A binder for this site has to cover exposed leucine, isoleucine and tyrosine side chains on a helical surface while also accommodating the lysines, histidines and amides among them. Burying the first group is favorable, but burying the second costs hydrogen bonds to water. The target is a tetratricopeptide repeat family protein from an uncultured Gammaproteobacteria bacterium.

Target sequence: MLKADKNNCRIAASLIGNFYLHGKYGVKKDVNETIYWHRKAFFENEDIDAGLDLAIFYKNLAIKNKDNALHKKSIEVYQKMPPSTIISLLLH

Starting minibinder, 90 residues: MSFRGRLQLGLNILENVSQVIEDGDDTPENVSFFRKVLPAVVQLLGSSRSERARRFSARGARVLGDPDTSLEEAMRLASEAIDIIREILA

Predicted structure:
Amino acid sequence: MLKADKNNCRIAASLIGNFYLHGKYGVKKDVNETIYWHRKAFFENEDIDAGLDLAIFYKNLAIKNKDNALHKKSIEVYQKMPPSTIISLLLH
Amino acid sequence: MSFRGRLQLGLNILENVSQVIEDGDDTPENVSFFRKVLPAVVQLLGSSRSERARRFSARGARVLGDPDTSLEEAMRLASEAIDIIREILA
Repeated sequence: MLKADKNNCRIAASLIGNFYLHGKYGVKKDVNETIYWHRKAFFENEDIDAGLDLAIFYKNLAIKNKDNALHKKSIEVYQKMPPSTIISLLLH
Repeated sequence: MSFRGRLQLGLNILENVSQVIEDGDDTPENVSFFRKVLPAVVQLLGSSRSERARRFSARGARVLGDPDTSLEEAMRLASEAIDIIREILA
């Protein structure tokens, strides 16, 4: 199990989140760890790609669990991005 | 990002915000975000190889260019955009 990142982490938070998202490198898929690391990457490190992944993850989880609060969390992630970022990603 | 990647992003956003608004959480922030993103997705579909998507894009652009377009009509456009994107990505 890849746990080295807790003490001497040189791996970006988004990479760790992806390990838990996909169950790679000895870790089991874990919803809470996925959310934690992607949120850390987006909100603390301004990792836009981690934000996009987090929004998709919230949406998929909202559908799976029939949980409207998770739909709202997904929208909130998009809304925390610079306003022009979403439009630019779509059209450019 | 590839054209298909941009369609997937648009789909994810429209599905999310449409669901939240339909469930009654039509706050000014959510509606404003929806009204900014929907025209971009409509425009994106104009670049599709799909004739259905291009015709929808032209019609959607005309509808959304009208300042009197209601939220209800915009939501119907979003639903149609979602259906078209799902067809393209299937």

All structures and binding changes described here come from computer prediction, not from laboratory measurement. The binder meets the target with its first two helices and the loop between them. Residues mentioned with numbers below 50 are the binder's, and those above 50 are the target's. Each design is made from, and compared with, the baseline, meaning the best sequence up to that point.

The first design changes Met1 to Leu, Phe33 to Leu and Val37 to Pro, and predicted binding is about the same. In helix 2, Leu33 covers the target's Ile75, Tyr78 and Gln79 as the phenylalanine does, suggesting that an aliphatic side chain can serve there. Leu1 settles against Leu89, while Pro37, like the valine, only grazes the target. The starting sequence remains the baseline.

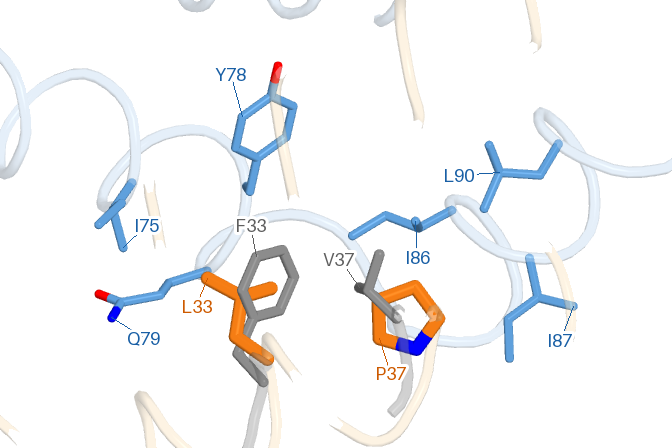
Phe33 to Leu and Val37 to Pro near the target's Ile75, Tyr78, Gln79, Ile86 and Leu90, with old side chains gray, new ones orange and target residues blue. These views use one predicted model apiece and draw its polar contacts as dashes; the text follows the consensus of the predictions, so the two can differ.

With Asn16 to Ser, in helix 1, the modelled interface improves greatly. The asparagine lies against the target's Lys59 and hydrogen-bonds to His71 and Ser74, whereas the serine keeps only His71, bonding to it and resting on it. New contacts appear elsewhere, from Arg6 to His92, Gln19 to Asn68 and Val41 to Leu90. A smaller side chain probably lets the helix seat better while preserving a useful hydrogen bond. This design becomes the baseline.

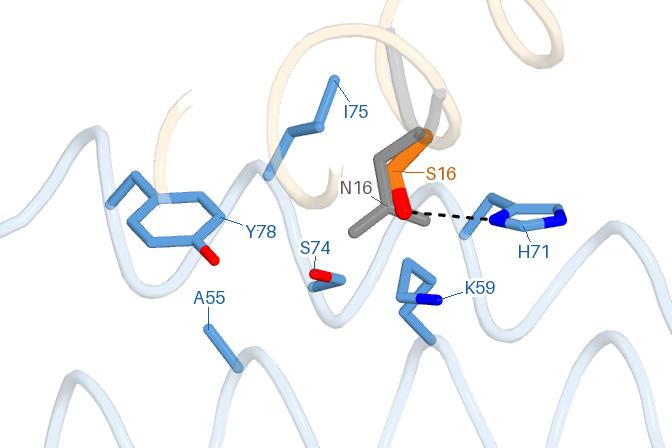
Asn16 to Ser, with the target's Lys59, His71, Ser74 and Ile75.

Combining Glu29 to Arg, Lys36 to Gln and Gln43 to Glu leaves the prediction essentially level. Along helix 2, Arg29 still leans on the target's Gln79, Glu43 still leans on Leu91, and Gln36 stays on the fringe. None of these positions forms a salt bridge with the target, which may be why their charges seem to matter little. The mutations are not kept.

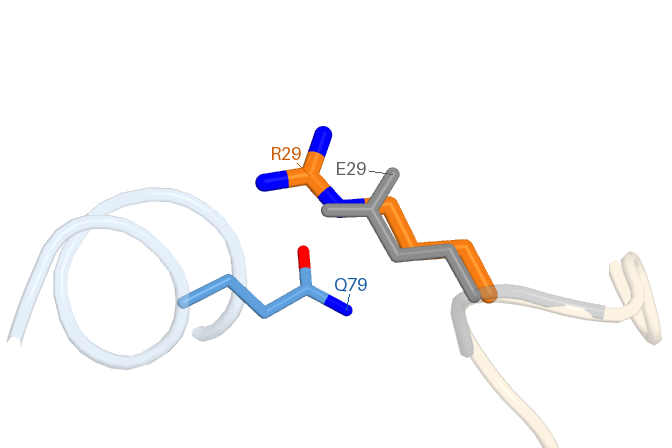
Glu29 to Arg beside the target's Gln79.

A design with Val20 to Ala, Asn30 to Thr and Lys36 to Gln comes out behind in the prediction. Val20, in helix 1, sits against the target's His71, Lys72 and Ile75, but alanine only just reaches Ile75. Thr30 gives up the asparagine's hydrogen bond to Gln79, and Gln36 meets Pro83. Since Gln36 also appears in the preceding, level design, the lost packing or the lost bond is the likelier cause. The baseline stands.

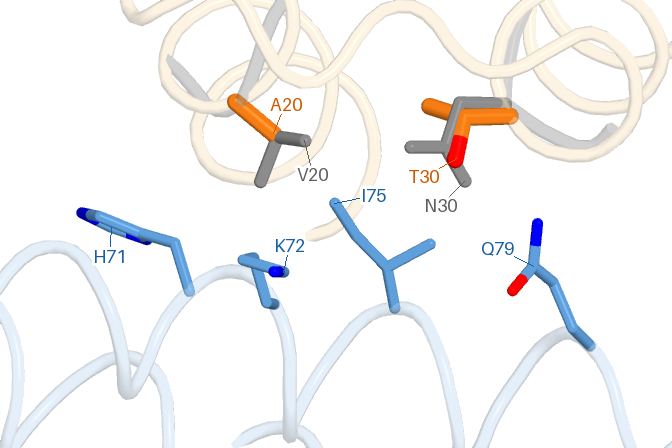
Val20 to Ala and Asn30 to Thr, with the target's His71, Lys72, Ile75 and Gln79.

Glu29 to Arg, Phe34 to Leu and Gln43 to Glu together make no appreciable difference to predicted binding. Position 34 has no persistent contact with the target in either form, and Glu43 stays on Leu91. Arg29 remains on Gln79 and comes near the like charge of the target's Lys80, with no evident net penalty. Nothing is carried forward.

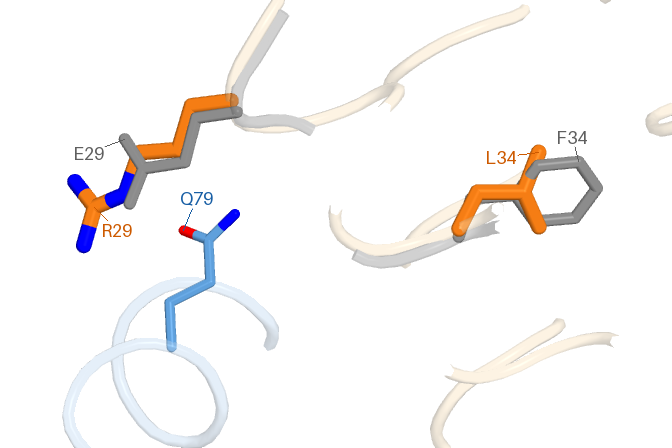
Glu29 to Arg and Phe34 to Leu, shown with the target's Gln79.

Predicted binding is stronger with Val17 to Leu, Gln19 to Leu and Asp25 to Tyr. In helix 1, Leu17 keeps the contact with the target's Ile75, and Leu19 those with Asn68 and His71. In the loop, Tyr25 lies against Lys72, giving up the aspartate's salt bridge. Ser16 now reaches Ile75 as Val20 leaves it, and Arg6 gains a hydrogen bond to the His92 backbone. Polar side chains such as lysine and histidine have carbon surfaces too, and covering these may be worth more than an exposed ion pair. No mutation can be credited separately, and all three enter the baseline.

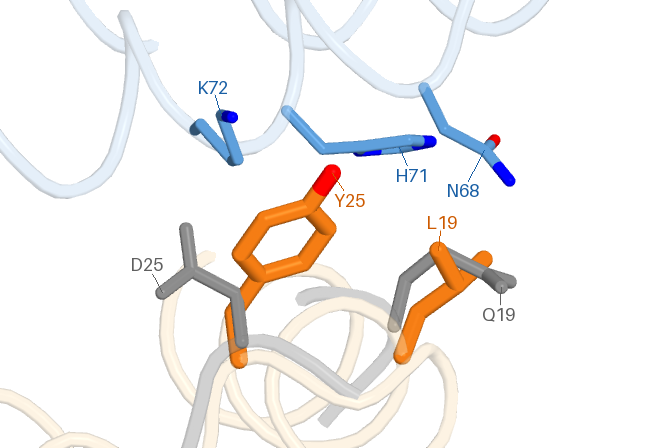
Gln19 to Leu and Asp25 to Tyr, with the target's Asn68, His71 and Lys72.

The modelled interface deteriorates sharply with Tyr25 to Trp, Phe33 to His and Ala40 to Tyr. Trp25 still rests on the target's Lys72. Phe33 spans Ile75, Tyr78, Gln79 and Ile86, but the more polar histidine retains only Gln79. Tyr40 touches Ile87 and Leu91 yet loses the alanine's contact with Leu90, and neighboring Gln43 comes off Leu91. Poorer hydrophobic coverage at 33 and crowding at 40 are both plausible causes, and the design is dropped.

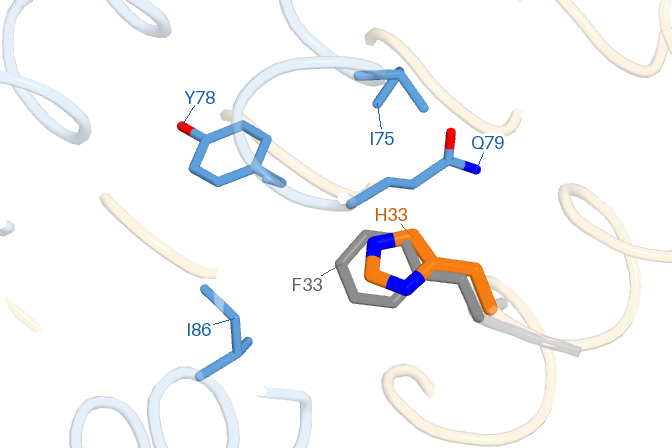
Phe33 to His, with the target's Ile75, Tyr78, Gln79 and Ile86.

Arg6 to Tyr, near the start of helix 1, is expected to leave affinity roughly unchanged. The arginine lies along the target's Leu89, Leu90 and His92 and bonds to the His92 backbone. Tyrosine keeps only the packing with Leu89 and His92, so that hydrogen bond appears dispensable. The baseline retains Arg6.

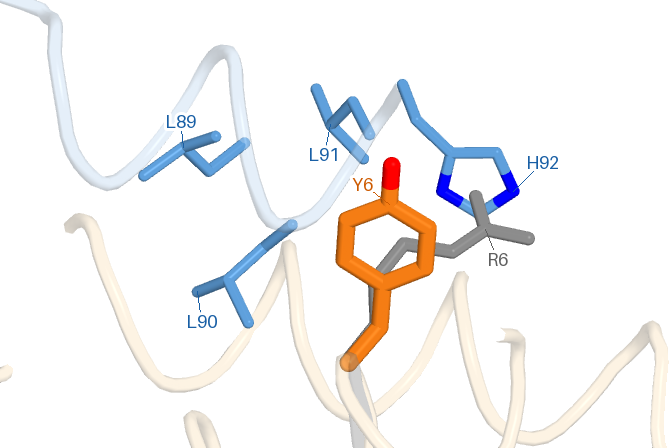
Arg6 to Tyr, with the target's Leu89, Leu90, Leu91 and His92.

Changing Arg6 to Lys, Leu19 to Phe and Phe33 to Asn puts the design far behind in the prediction. Lys6 touches only the target's Leu90, and Phe19 keeps the leucine's partners, Asn68 and His71. Asn33 withdraws from Ile75, Tyr78 and Ile86, and Ser16 loses its hold on His71. A small amide is a poor cover for a hydrophobic patch, making position 33 the leading suspect, although it is not changed alone. These mutations are discarded.

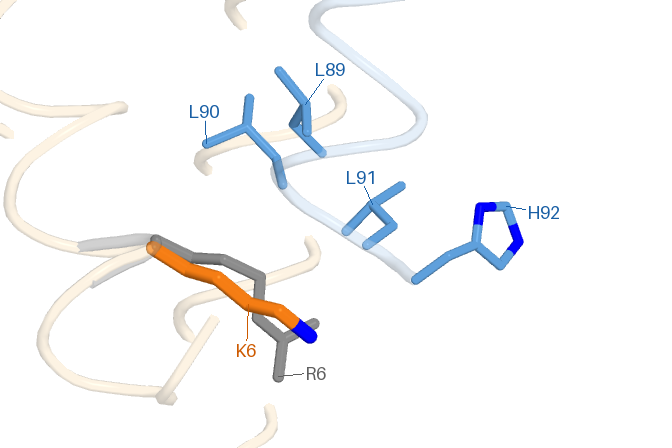
Arg6 to Lys, with the target's Leu89, Leu90, Leu91 and His92.

The single mutation Ile13 to Glu is expected to reduce affinity severely. Ile13 projects from helix 1 onto the target's Tyr78 and Ile86, and with glutamate the binder can no longer be placed with confidence. There are thus no new contacts to read, but the likely problem is that a carboxylate would have to shed water to enter a nonpolar site. Ile13 stays.

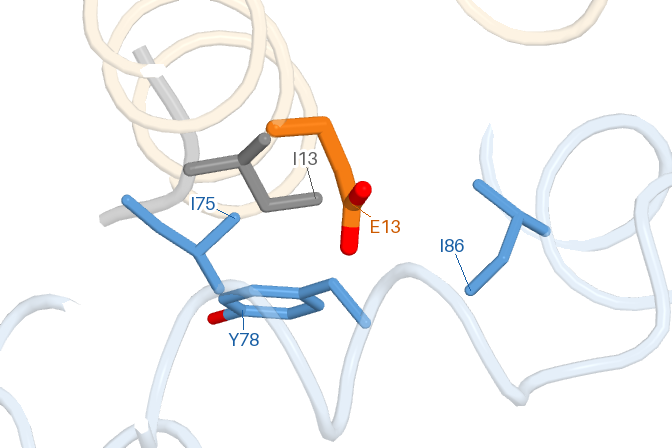
Ile13 to Glu, with the target's Ile75, Tyr78 and Ile86.

For Leu44 to Met, the prediction hardly moves. The leucine, on helix 2, just brushes the target's Leu90 and Leu91, while the flexible methionine makes fuller contact with Leu90. That extra packing at the margin seems to add little, and it is not adopted.

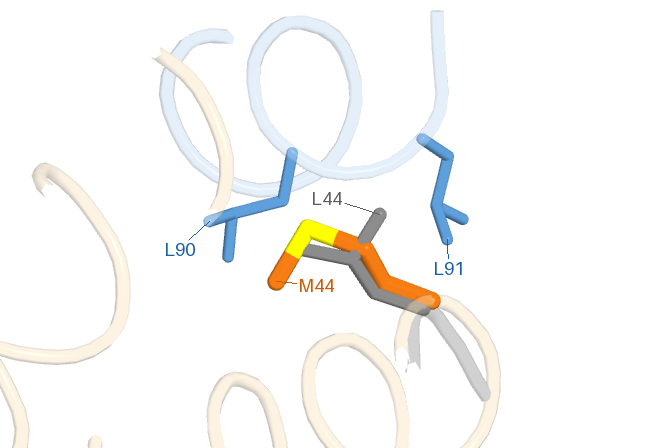
Leu44 to Met near the target's Leu90 and Leu91.

With Leu17 to Phe, Phe33 to Glu and Val41 to Lys, predicted binding is much weaker. In the baseline, Leu17 rests on the target's Ile75, Phe33 covers the patch around Tyr78, and Val41 meets Leu90. The variant yields no reliable binding arrangement. Placing charges against hydrophobic surface is a reasonable explanation, though the bulk of Phe17 could also contribute. The baseline is unchanged.

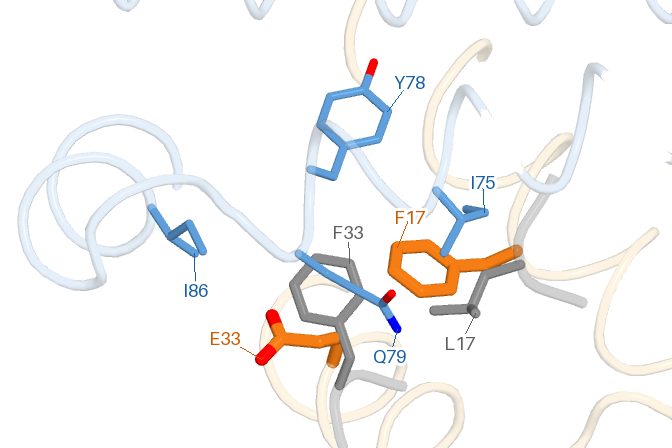
Phe33 to Glu and Leu17 to Phe, with the target's Ile75, Tyr78, Gln79 and Ile86.

Glu15 to Tyr, Glu29 to Gln and Leu44 to Trp make a design that falls well behind in the prediction. Tyr15, in helix 1, trades the salt bridge with the target's Lys59 for packing on Ile63 and His71. Gln29 and Trp44 form hydrogen bonds involving backbone, with Gln79 and Leu90 respectively, but Ala40 leaves Ile87, Gln43 leaves Leu91 and Leu19 leaves Asn68. The missing ion pair may be responsible, or the large tryptophan may displace helix 2. None of the mutations is retained.

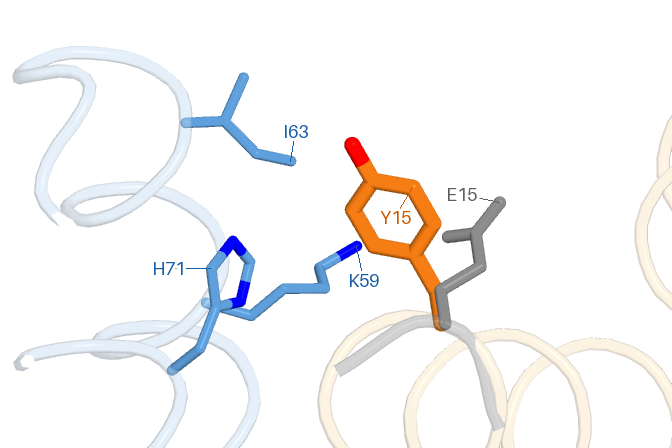
Glu15 to Tyr, with the target's Lys59, Ile63 and His71.

Lys36 to Phe has no clear effect on predicted binding. The lysine scarcely reaches the target's Ile87, whereas the ring lies against both Pro83 and Ile87. However, Ile13 and Phe33 lose Ile86, and Ala40 loses Ile87, so the new packing may simply replace existing packing. The baseline keeps Lys36.

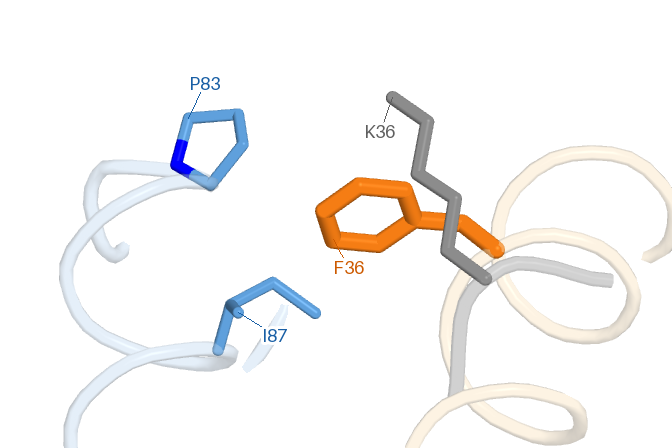
Lys36 to Phe, with the target's Pro83 and Ile87.

Arg6 to Thr comes out about even with the baseline in the prediction. The short side chain touches the target's Leu90 and relinquishes Leu89 and His92, further evidence that position 6 is permissive. The hydrogen bond from Asn30 to Gln79 also disappears, hinting that Val20 to Ala is the more costly change in the earlier design that alters both 20 and 30. Thr6 is not carried forward.

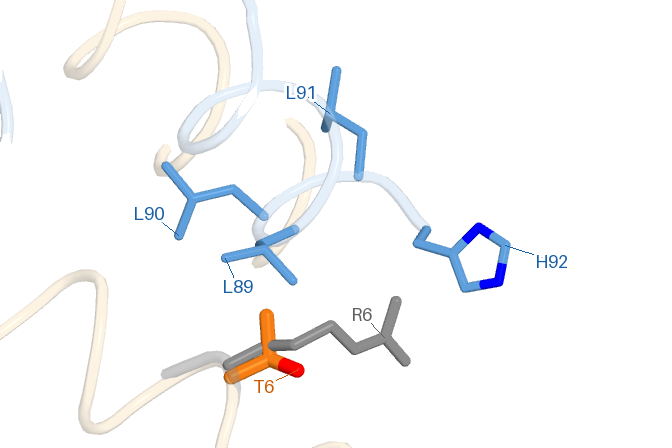
Arg6 to Thr, with the target's Leu89, Leu90, Leu91 and His92.

Under Leu17 to Pro, the modelled interface deteriorates markedly. Proline still touches the target's Ile75, so the local contact does not explain the result. It lacks the backbone NH needed within a helix, however, and probably distorts helix 1, consistent with Ile13 losing Ile86 and Arg6 losing His92. Leu17 remains.

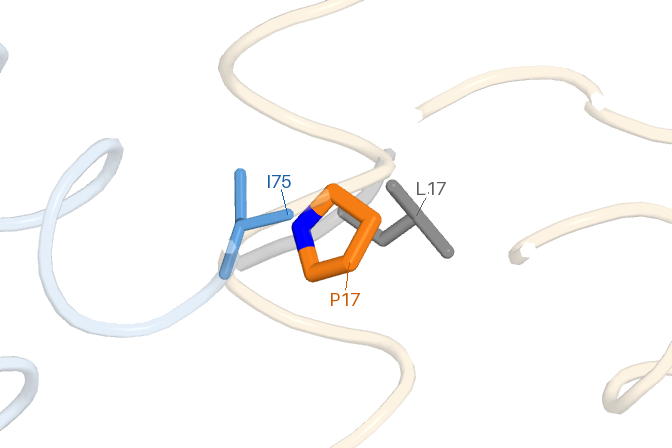
Leu17 to Pro beside the target's Ile75.

Ser16 to Asn, Phe33 to His and Ala40 to Phe are together expected to reduce affinity substantially. Asn16 regains its original contacts with the target's Lys59, His71 and Ser74 but lacks the serine's contact with Ile75. His33 bonds to the Tyr78 backbone while abandoning Ile75 and Ile86. Phe40, like Tyr40 before it, loses Leu90 as Gln43 comes off Leu91. The earlier comparison at position 16 suggests that the reversion carries part of the cost, and the other two mutations may add to it. The design is set aside.

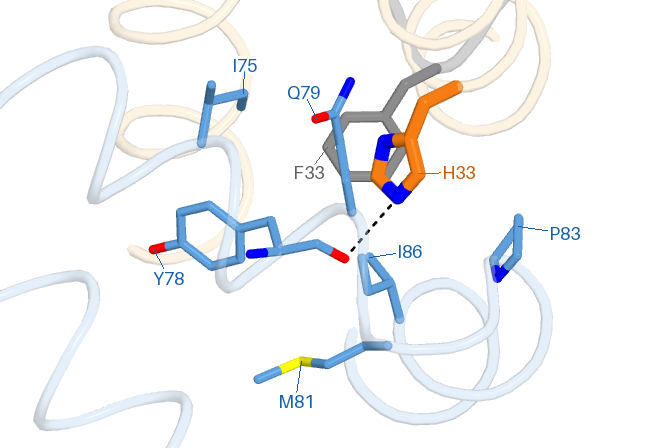
Phe33 to His, with the target's Ile75, Tyr78, Gln79 and Ile86.

The best design overall carries Asn16 to Ser, Val17 to Leu, Gln19 to Leu and Asp25 to Tyr. Its interface is modelled with confidence, and its predicted binding is far stronger than that of the starting sequence.

Final sequence: MSFRGRLQLGLNILESLSLVIEDGYDTPENVSFFRKVLPAVVQLLGSSRSERARRFSARGARVLGDPDTSLEEAMRLASEAIDIIREILA

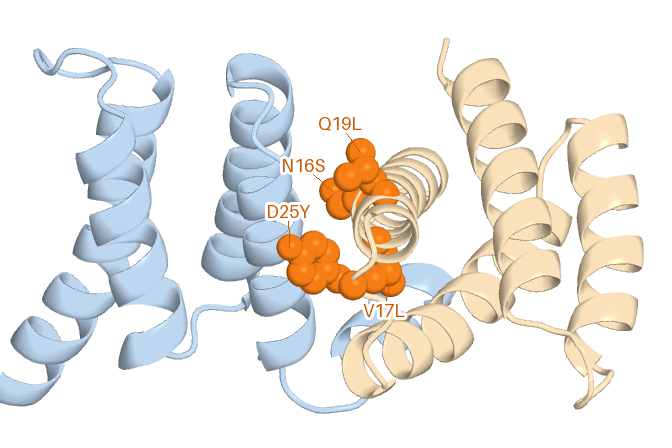
The final complex, with the target pale blue, the binder pale orange and the side chains that differ from the start as orange spheres.

The predictions favor a binder that covers the target's Ile75, Tyr78 and Ile86 with hydrophobic side chains: isoleucine at 13, leucine at 17, and phenylalanine or possibly leucine at 33. Position 16 does much better with a small serine bonded to His71 than with asparagine. Around Asn68, His71 and Lys72, the favored set is Leu19, Val20 and Tyr25. On evidence from combined mutations, it is also prudent to keep Glu15 paired with Lys59, and a small Ala40 and nonpolar Val41 against the target's Ile87, Leu90 and Leu91 patch. Positions 6, 29, 36 and 43 tolerate the substitutions seen in the level designs, without predicted gain. The clearest things to avoid are a negative charge at 13 and proline at 17. Polar residues at 33, aromatic residues at 40 and alanine at 20 also occur only in designs with weaker predicted binding, though always alongside other mutations.